Side-chain changes in a nanobody against a helix-turn-helix domain

The starting design is a nanobody (VHH) modelled against a helix-turn-helix domain from Eubacteriales. It meets the C-terminal half of this target with its three CDR loops and a face of its framework.

Target sequence: MPNLKLKAERELKAVNQSEVAKYLGISPNTYWSKENGKTEFTISEAKKLAEYFGVSVMELFFNNLDNNKLTM

Starting nanobody sequence: DVQLVESGGGLVQPGGSLRLSCAASGFTSTIYEMGWFRQAPGKEREFIGSIDVGSGRTFYAVSEKGRFTISRDNSKNTLYLQMNSLRPEDTAVYYCAAVADRGGYLAPYWGQGTLVTVSS

In silico complex, binder last:
């Protein structure tokens, strides 16, 4: 599932996926996969993105949840 | 087992104040961030704000207008939400959340929620 908050923050900052990928040290294709929810960001990547966009990890990655809560 | 347990919800008149608490237990890995969400009837869950566990830095949703304050008591592993100047539109189930390390990735954990009703 695409990360809409991450996409919105990237668009507000007027940077493309290649620029963010360069910041993280990954390929643009790898970044695309992670932003679209096909693979997960590592903890290090998530923290870097939160700092880059000036928002918390919680808001950037866990802003919305459907009615099916995780039971772990 | 990992648990987040909210308390302090209830019925309050408009203009009133309420303090919610969230007790965290059972976490064996790093908790990076704790925060509050709410869900009003018929609406999607809404981020209110959070606190970075390591630094103590707080974050609030852009829509937050300064009526709510998040704090944390490190010694008791307890998160608080102080809500002032409450209005009927603040009526919602309020959820505590934590972001922690799970298998090398970030994972969210949710409490069961505590109901806040603001009604005259």
């Amino acid at each position: 599932m695409p990360n809409l908050k991450l996409k919105a923050e990237r668009e507000l900052k007027a940077v493309n996926q290649s620029e963010v990928a360069k910041y993280l040290g990954i390929s643009p294709n790898t970044y695309w996969s992670k932003e679209n929810g096909k693979t997960e960001f590592t903890i290090s990547e998530a923290k870097k993105l939160a700092e880059y966009f000036g928002v918390s990890v919680m808001e950037l990655f866990f802003n919305n949840l459907d009615n099916n809560k995780l039971t772990m | 087992d990992v648990q987040l347990v909210e308390s302090g919800g209830g019925l309050v008149q408009p203009g009133g104040s309420l303090r919610l608490s969230c007790a965290a237990s059972g976490f064996t890995s790093t908790i990076y961030e704790m925060g509050w969400f709410r869900q009003a009837p018929g609406k999607e869950r809404e981020f209110i704000g959070s606190i970075d566990v390591g630094s103590g830095r707080t974050f609030y949703a852009v829509s937050e207008k300064g009526r709510f304050t998040i704090s944390r008591d490190n010694s008791k592993n307890t998160l608080y939400l102080q809500m002032n100047s409450l209005r009927p539109e603040d009526t919602a189930v309020y959820y505590c959340a934590a972001v922690a390390d799970r298998g090398g990735y970030l994972a969210p954990y949710w409490g069961q929620g505590t109901l806040v009703t603001v009604s005259s």

All structures and outcomes described here are computed predictions, and none has been tested by experiment. Residues are numbered sequentially along each chain, without an antibody numbering scheme.

At the center of the interface, target Met58 lies against binder Glu33, Phe37, Phe47, Ala97 and Val99. Binder Glu33 and Ser50 form hydrogen bonds to the target nearby. CDR3 covers target Phe62 and the stretch from Glu40 to Ile43, while binder Trp110 rests on target Leu65. Each candidate is made from the best design so far, called the incumbent, and compared with it.

The first candidate changes binder Ser50 to Gly and Asp101 to Glu. Ser50, in CDR2, hydrogen-bonds to target Ser56, and Asp101, in CDR3, lies against target Ile43. The pair is predicted to be harmless but no improvement, so the starting design stays. Gly50 has no lasting contact, Glu101 still meets Ile43, and binder Glu33 settles against target Ser56 and Val57. The serine's hydrogen bond appears dispensable, at least in this combination.

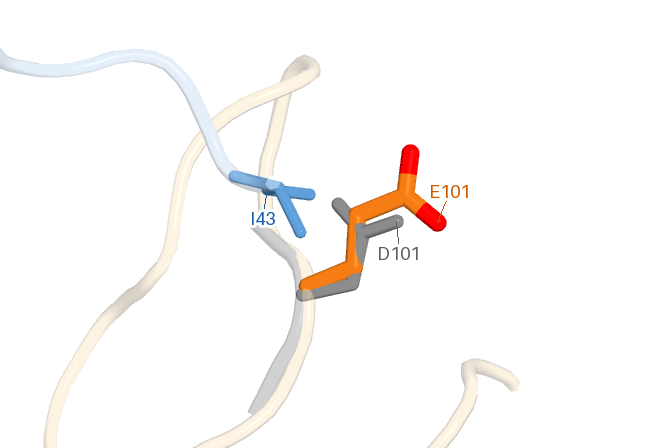
Binder Asp101 to Glu beside target Ile43, with the old side chain gray, the new one orange and the target blue. In every panel, a dashed line is a polar contact in that particular model; the text counts only contacts that most of the models share.

Next come binder Tyr32 to Ile and Tyr105 to Arg. Tyr32, in CDR1, leans on the target's helical residues Ile43 and Lys47, and Tyr105, in CDR3, lies along target Glu40, Phe41 and Thr42. This candidate comes out level and is set aside. Ile32 only grazes the target, and Arg105 exchanges the ring's broad contact for a salt bridge with Glu40. Binder Gly104 gains a backbone hydrogen bond to Ile43, but binder Leu106 and Trp110 lose packing, so gains and losses may cancel.

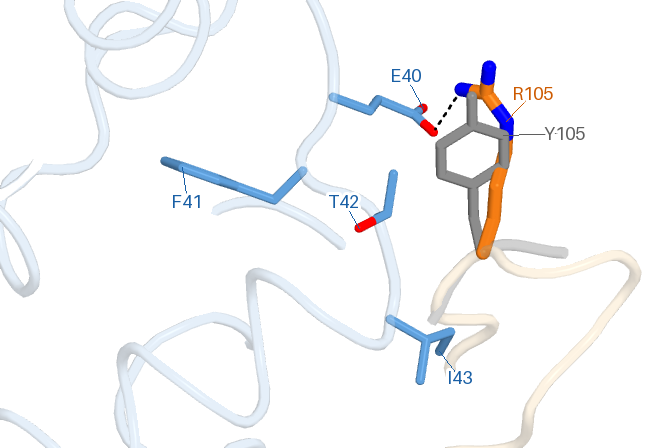
Binder Tyr105 to Arg, with target Glu40, Phe41, Thr42 and Ile43.

Binder Pro108, in CDR3, rests on target Phe62. Mutating Pro108 to Phe leaves the prediction about the same, and proline is retained. The new ring reaches target Met58, Phe61, Phe62 and Leu65, but the nanobody shifts, and its Val99 and Leu106 lose Phe62. The added hydrophobic contact seems to replace packing that was already there.

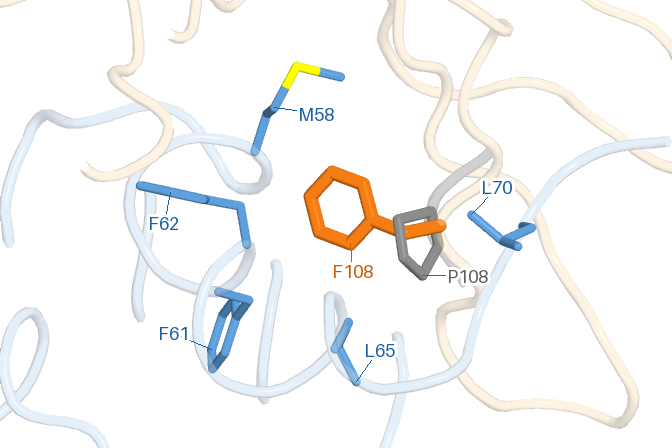
Binder Pro108 to Phe among target Met58, Phe61, Phe62, Leu65 and Leu70.

Binder Gly104 to Tyr alters a CDR3 residue that only brushes target Ile43. The mutation is predicted to be neutral and is not kept. In a shifted pose, the tyrosine skims Thr71 and Met72 at the target's end. Neighboring CDR3 residues pick up target Lys69 and Leu70 while contacts with target Glu40 and Ile43 are lost, apparently an even trade.

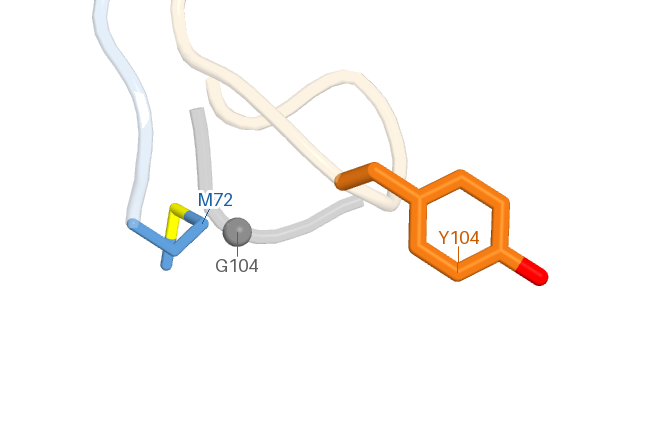
Binder Gly104 to Tyr near target Met72, with the old binder laid onto the new pose.

Another candidate combines binder Glu33 to His with Tyr105 to Arg. Glu33, in CDR1, hydrogen-bonds to target Ser56 and to the backbone of target Val57 and Met58, while Tyr105 covers target Glu40 to Thr42. The result is a far poorer predicted binder, with no reliable placement on the target. Arg105 appeared earlier without such a collapse, so suspicion falls on His33, although this pair does not isolate it.

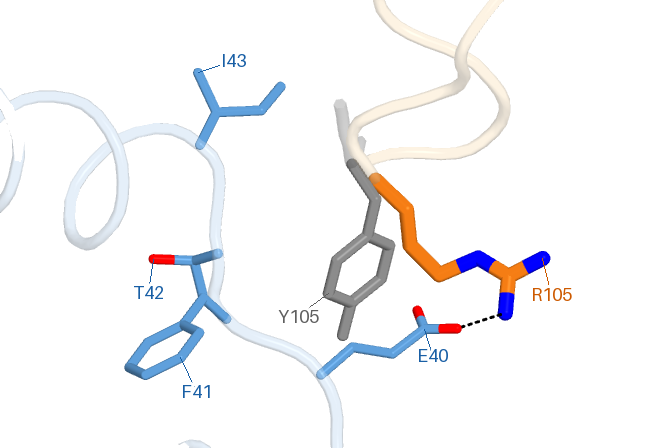
Binder Tyr105 to Arg, shown with target Glu40, Phe41, Thr42 and Ile43.

Binder Tyr32 to Ala and Gly35 to Lys both fall in CDR1. Tyr32 contacts target Ile43 and Lys47, and Gly35 is just within reach of target Met58. The candidate comes out far behind in the prediction, and its pose is too uncertain to read. A long, charged lysine could crowd the nonpolar surroundings of Met58, but its effect cannot be separated from the loss of the tyrosine.

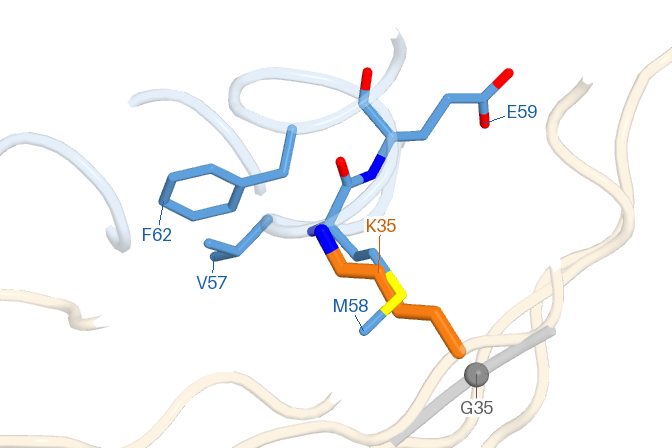
Binder Gly35 to Lys laid onto the earlier design's pose, with target Val57, Met58, Glu59 and Phe62.

Binder Ser50 to Phe replaces the hydroxyl that bonds to target Ser56 with an aromatic ring. This is predicted to be very harmful. The ring reaches target Met58, but the pose moves, binder Glu33 and Phe47 lose their packing on that methionine, and Glu33 loses its bond to Ser56. Since glycine was tolerated here, bulk is a likelier cause than the missing hydroxyl.

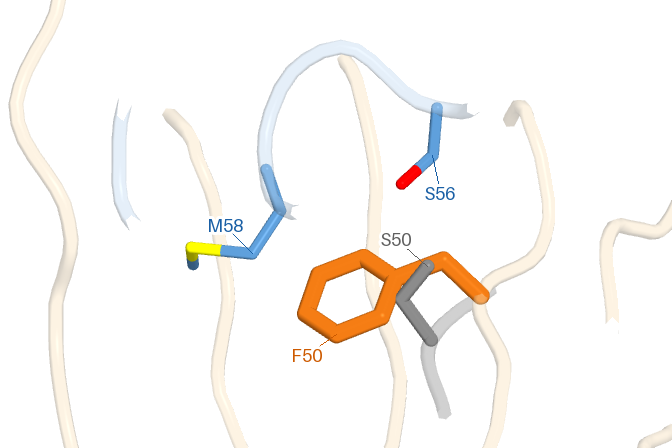
Binder Ser50 to Phe beside target Ser56 and Met58.

Binder Ser50 to Tyr gives the same partner of target Ser56 a ring that carries a hydroxyl. The prediction puts it far behind the incumbent, and no dependable pose emerges. Tyrosine holds its hydroxyl much farther from the backbone than serine does, and the site probably lacks room for the ring.

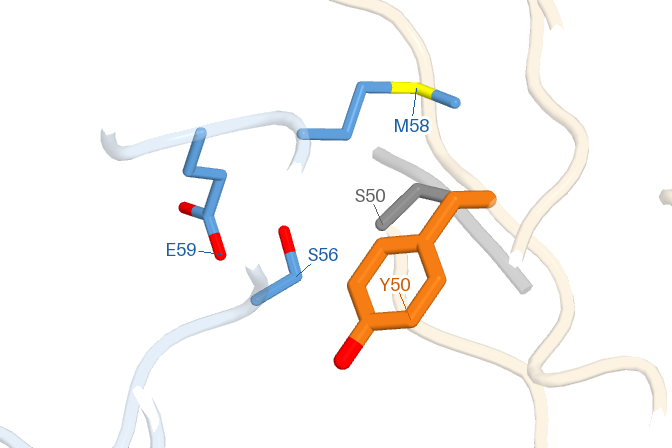
Binder Ser50 to Tyr, with target Ser56, Met58 and Glu59.

Binder Glu33 to Arg reverses the charge of the residue bonded to target Ser56 and the backbone of Val57 and Met58. It makes a much poorer predicted binder that cannot be placed with confidence. Those target residues lie where a helix begins, and exposed backbone NH groups at such a site suit a carboxylate. Arginine, itself a hydrogen-bond donor, presumably cannot fill that role.

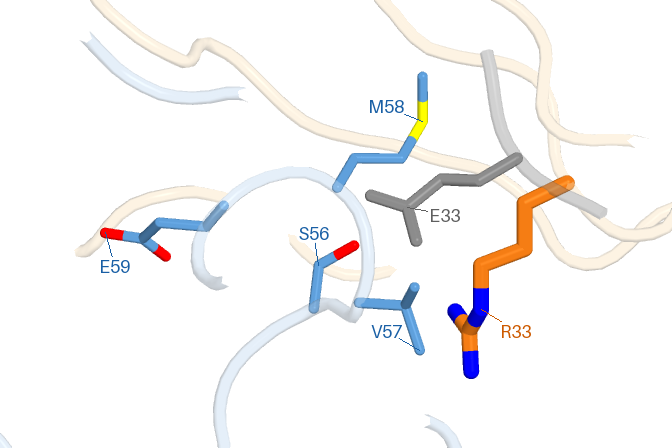
Binder Glu33 to Arg, with target Ser56, Val57, Met58 and Glu59.

Binder Tyr32 to Ile is now made alone, replacing the ring that leans on target Ile43 and Lys47. It comes out ahead in the prediction and becomes the incumbent. Ile32 hardly meets either residue, but the pose shifts. Binder Gly104 forms a backbone hydrogen bond with Ile43, and binder Ala97 and Leu106 reach target Phe62 and Ala46, respectively, although some other packing is lost. The smaller side chain may let CDR3 seat better. The result also suggests that Arg105 offset this benefit when the two were paired.

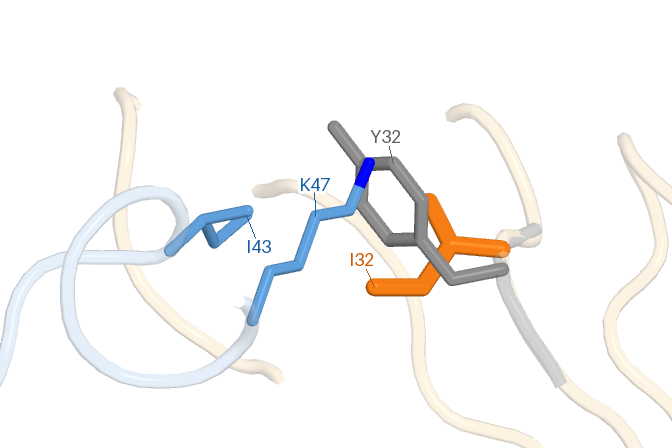
Binder Tyr32 to Ile beside target Ile43 and Lys47.

With Ile32 in place, binder Tyr105 to Gln changes the residue lying along target Glu40, Phe41 and Thr42. The mutation is predicted to be harmful and is dropped. Glutamine makes only glancing contact with this loop, probably because a flexible polar chain lacks the broad, flat surface of a ring.

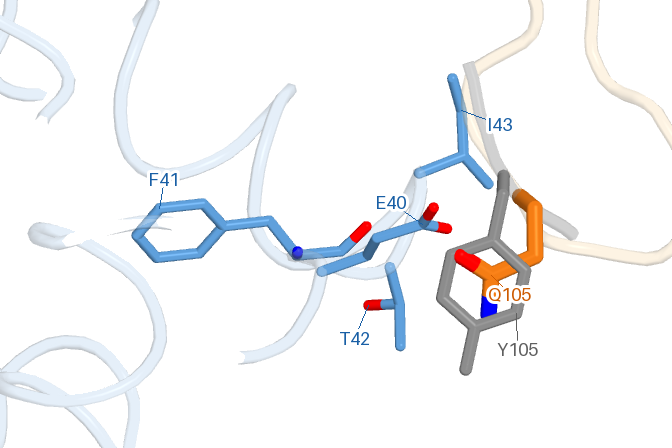
Binder Tyr105 to Gln, with target Glu40, Phe41, Thr42 and Ile43.

In the incumbent, binder Pro108 touches target Phe62 and Leu65. Changing Pro108 to Gly gives a better predicted binder, which is carried forward. Glycine only brushes those residues and target Asn67 and Asn68, so the contacts do not explain the gain. A freer backbone, or the space left by the ring, may help CDR3 settle.

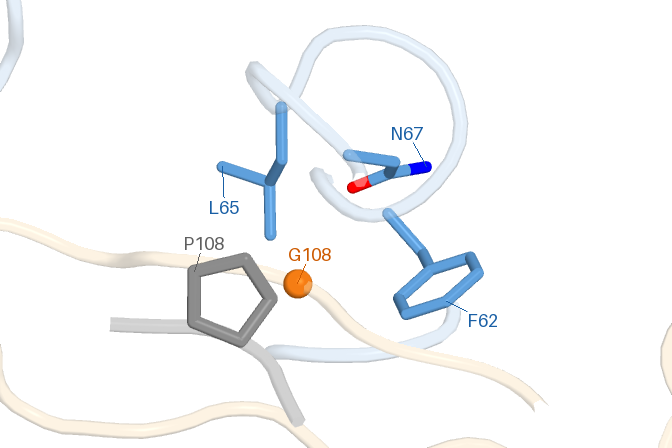
Binder Pro108 to Gly near target Phe62, Leu65 and Asn67.

The next candidate pairs binder Val99 to Leu with Tyr105 to Arg. Val99, in CDR3, sits against target Met58 and Phe62, and Tyr105 against target Glu40 to Thr42. The prediction shows no real change, and neither mutation is kept. Leu99 extends to target Val57 and Arg105 forms a salt bridge with Glu40, but binder Gly104 loses its backbone bond to target Ile43. The separate effects of the two mutations remain unresolved.

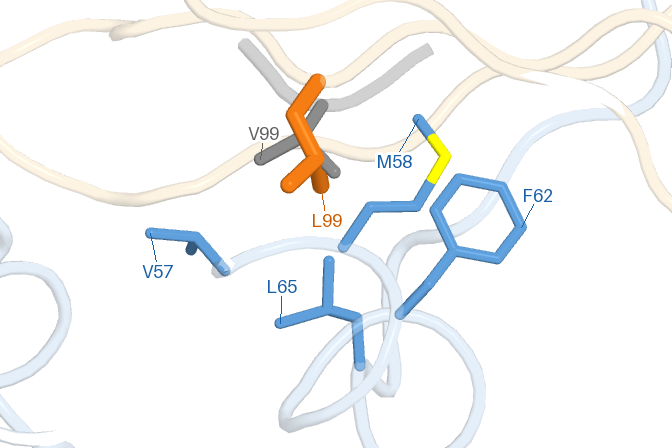
Binder Val99 to Leu among target Val57, Met58, Phe62 and Leu65.

Binder Gly108 to His adds a ring where the incumbent lightly touches target Phe62, Leu65, Asn67 and Asn68. This candidate falls behind in the prediction. Histidine rests on Phe62, but binder Leu106 loses Leu65, which suggests that the new side chain disturbs its neighbor's fit.

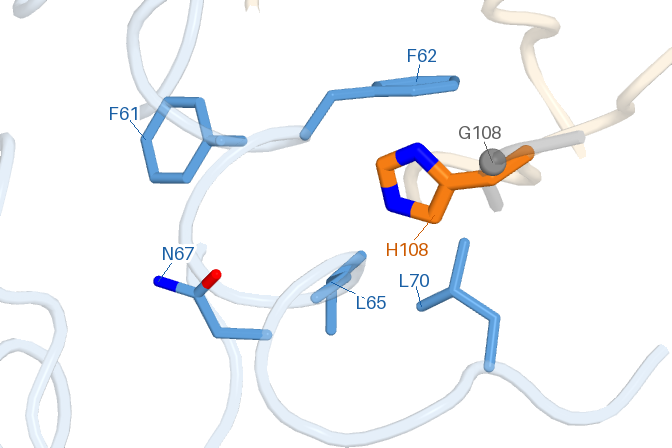
Binder Gly108 to His, with target Phe61, Phe62, Leu65, Asn67 and Leu70.

Binder Gly108 to Gln puts a more flexible side chain at the same lightly engaged position. It is a poorer predicted binder, so glycine stays. Glutamine contacts target Phe62 and hydrogen-bonds to the backbone of target Phe61, yet binder Leu106 loses target Ala46, Val57 and Leu65. As with phenylalanine and histidine, contact made at position 108 seems to come at the expense of Leu106.

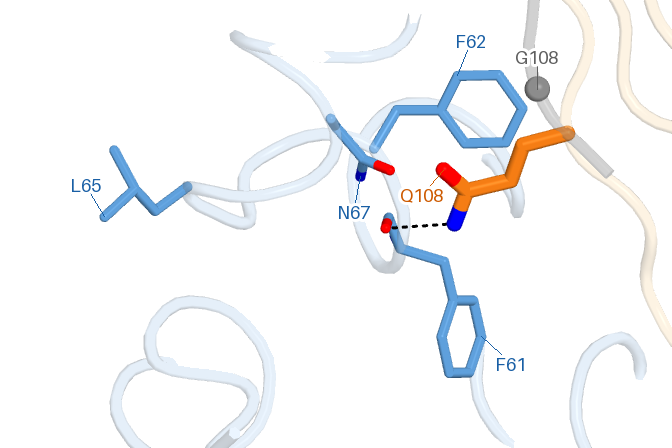
Binder Gly108 to Gln, with target Phe61, Phe62, Leu65 and Asn67.

Binder Gly35 to Tyr enlarges the CDR1 residue that just reaches target Met58. The predicted effect is severely harmful. Tyrosine contacts target Ser56 and Met58, but the nanobody shifts, and its Glu33 loses the hydrogen bonds to Ser56 and the target backbone. Glycine probably leaves the room that Met58 needs for this close approach.

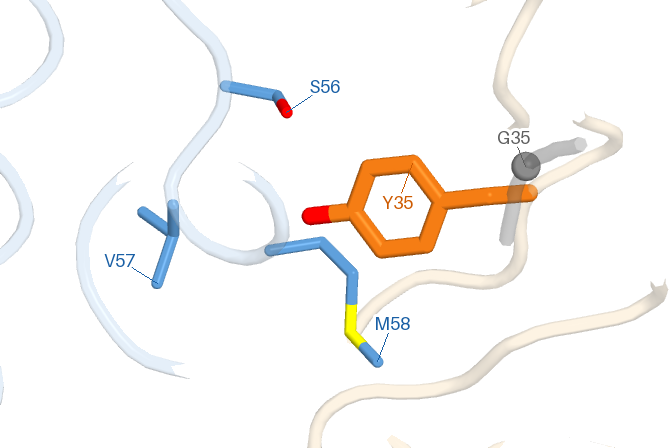
Binder Gly35 to Tyr beside target Ser56, Val57 and Met58.

Binder Asp101 to Met and Gly104 to Val both concern target Ile43, which Asp101 lies against and Gly104 holds through a backbone hydrogen bond. Together they are predicted to be helpful, and the candidate becomes the incumbent. Both contacts persist, and binder Arg102 gains a salt bridge with target Glu40, while binder Leu106 loses target Ala46. Methionine may suit the nonpolar Ile43 better, and removing a negative charge may free Arg102, but neither mutation can be credited alone.

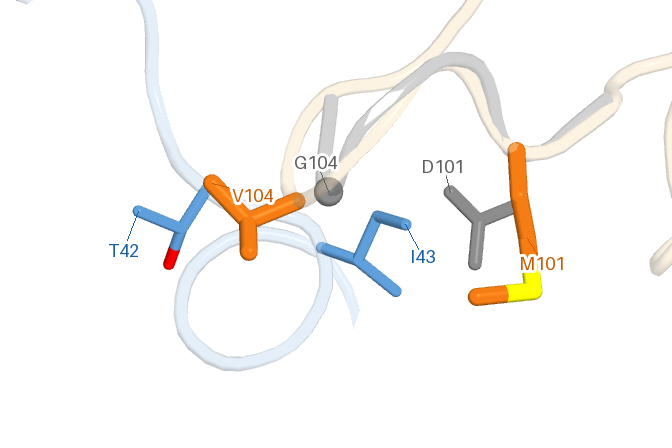
Binder Gly104 to Val and Asp101 to Met, with target Thr42 and Ile43.

Binder Tyr105 to Leu places an aliphatic side chain where the ring spans target Glu40, Phe41 and Thr42. It comes out behind in the prediction and is not retained. Leucine keeps only Glu40, and binder Val99 and Leu106 lose target Leu65 and Phe61, respectively. Hydrophobicity alone apparently cannot replace the tyrosine's reach and shape.

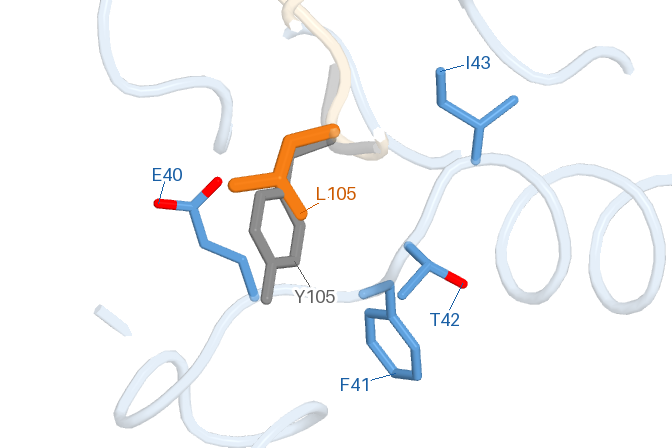
Binder Tyr105 to Leu, with target Glu40, Phe41, Thr42 and Ile43.

Binder Met34 to Trp changes a CDR1 residue in marginal contact with target Met58. The prediction is essentially unchanged, and the incumbent stands. Tryptophan engages Met58 no more closely, probably because this position usually points into the nanobody's own core.

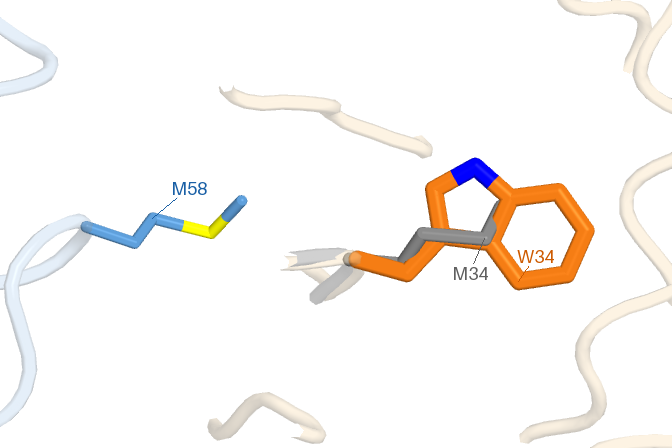
Binder Met34 to Trp near target Met58.

The best design of the series carries Tyr32 to Ile, Asp101 to Met, Gly104 to Val and Pro108 to Gly. It is a far better predicted binder than the starting design, and its interface is modelled with confidence.

Final nanobody sequence: DVQLVESGGGLVQPGGSLRLSCAASGFTSTIIEMGWFRQAPGKEREFIGSIDVGSGRTFYAVSEKGRFTISRDNSKNTLYLQMNSLRPEDTAVYYCAAVAMRGVYLAGYWGQGTLVTVSS

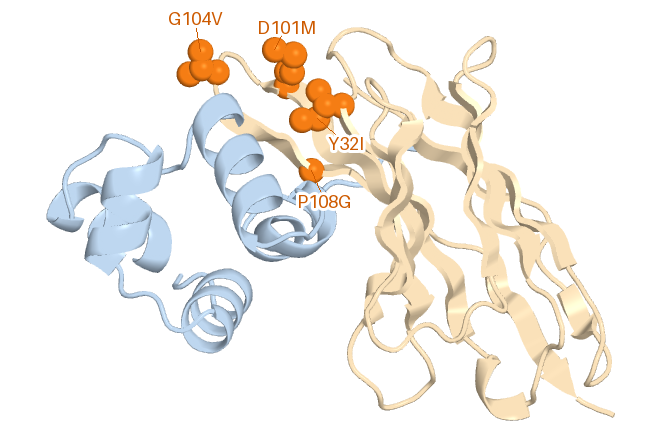
The final complex, with the target pale blue, the binder pale orange and the side chains that differ from the start as orange spheres.

Against this target, the predictions favor a binder that combines a polar anchor with close hydrophobic packing. The anchor is binder Glu33, whose carboxylate meets target Ser56 and the backbone of Val57 and Met58. Binder Phe37, Phe47, Ala97, Val99 and Trp110 supply nonpolar surface around target Met58 and Phe62, with binder Phe59 and Leu106 extending the patch. Binder positions 35 and 50 are best kept small, since every candidate with a large residue at either comes out far behind.

Along target Glu40 to Ile43, the favored arrangement has tyrosine at binder position 105, a backbone hydrogen bond from position 104, and the Met101 and Val104 pair, with binder Arg102 bridging to Glu40. Isoleucine is preferred to tyrosine at binder position 32, and glycine does best of the residues tried at 108. The changes to avoid are reversing the charge of Glu33, crowding target Met58 and giving up the ring of Tyr105. A side chain that adds contacts of its own can still lower predicted binding when it displaces those of its neighbors.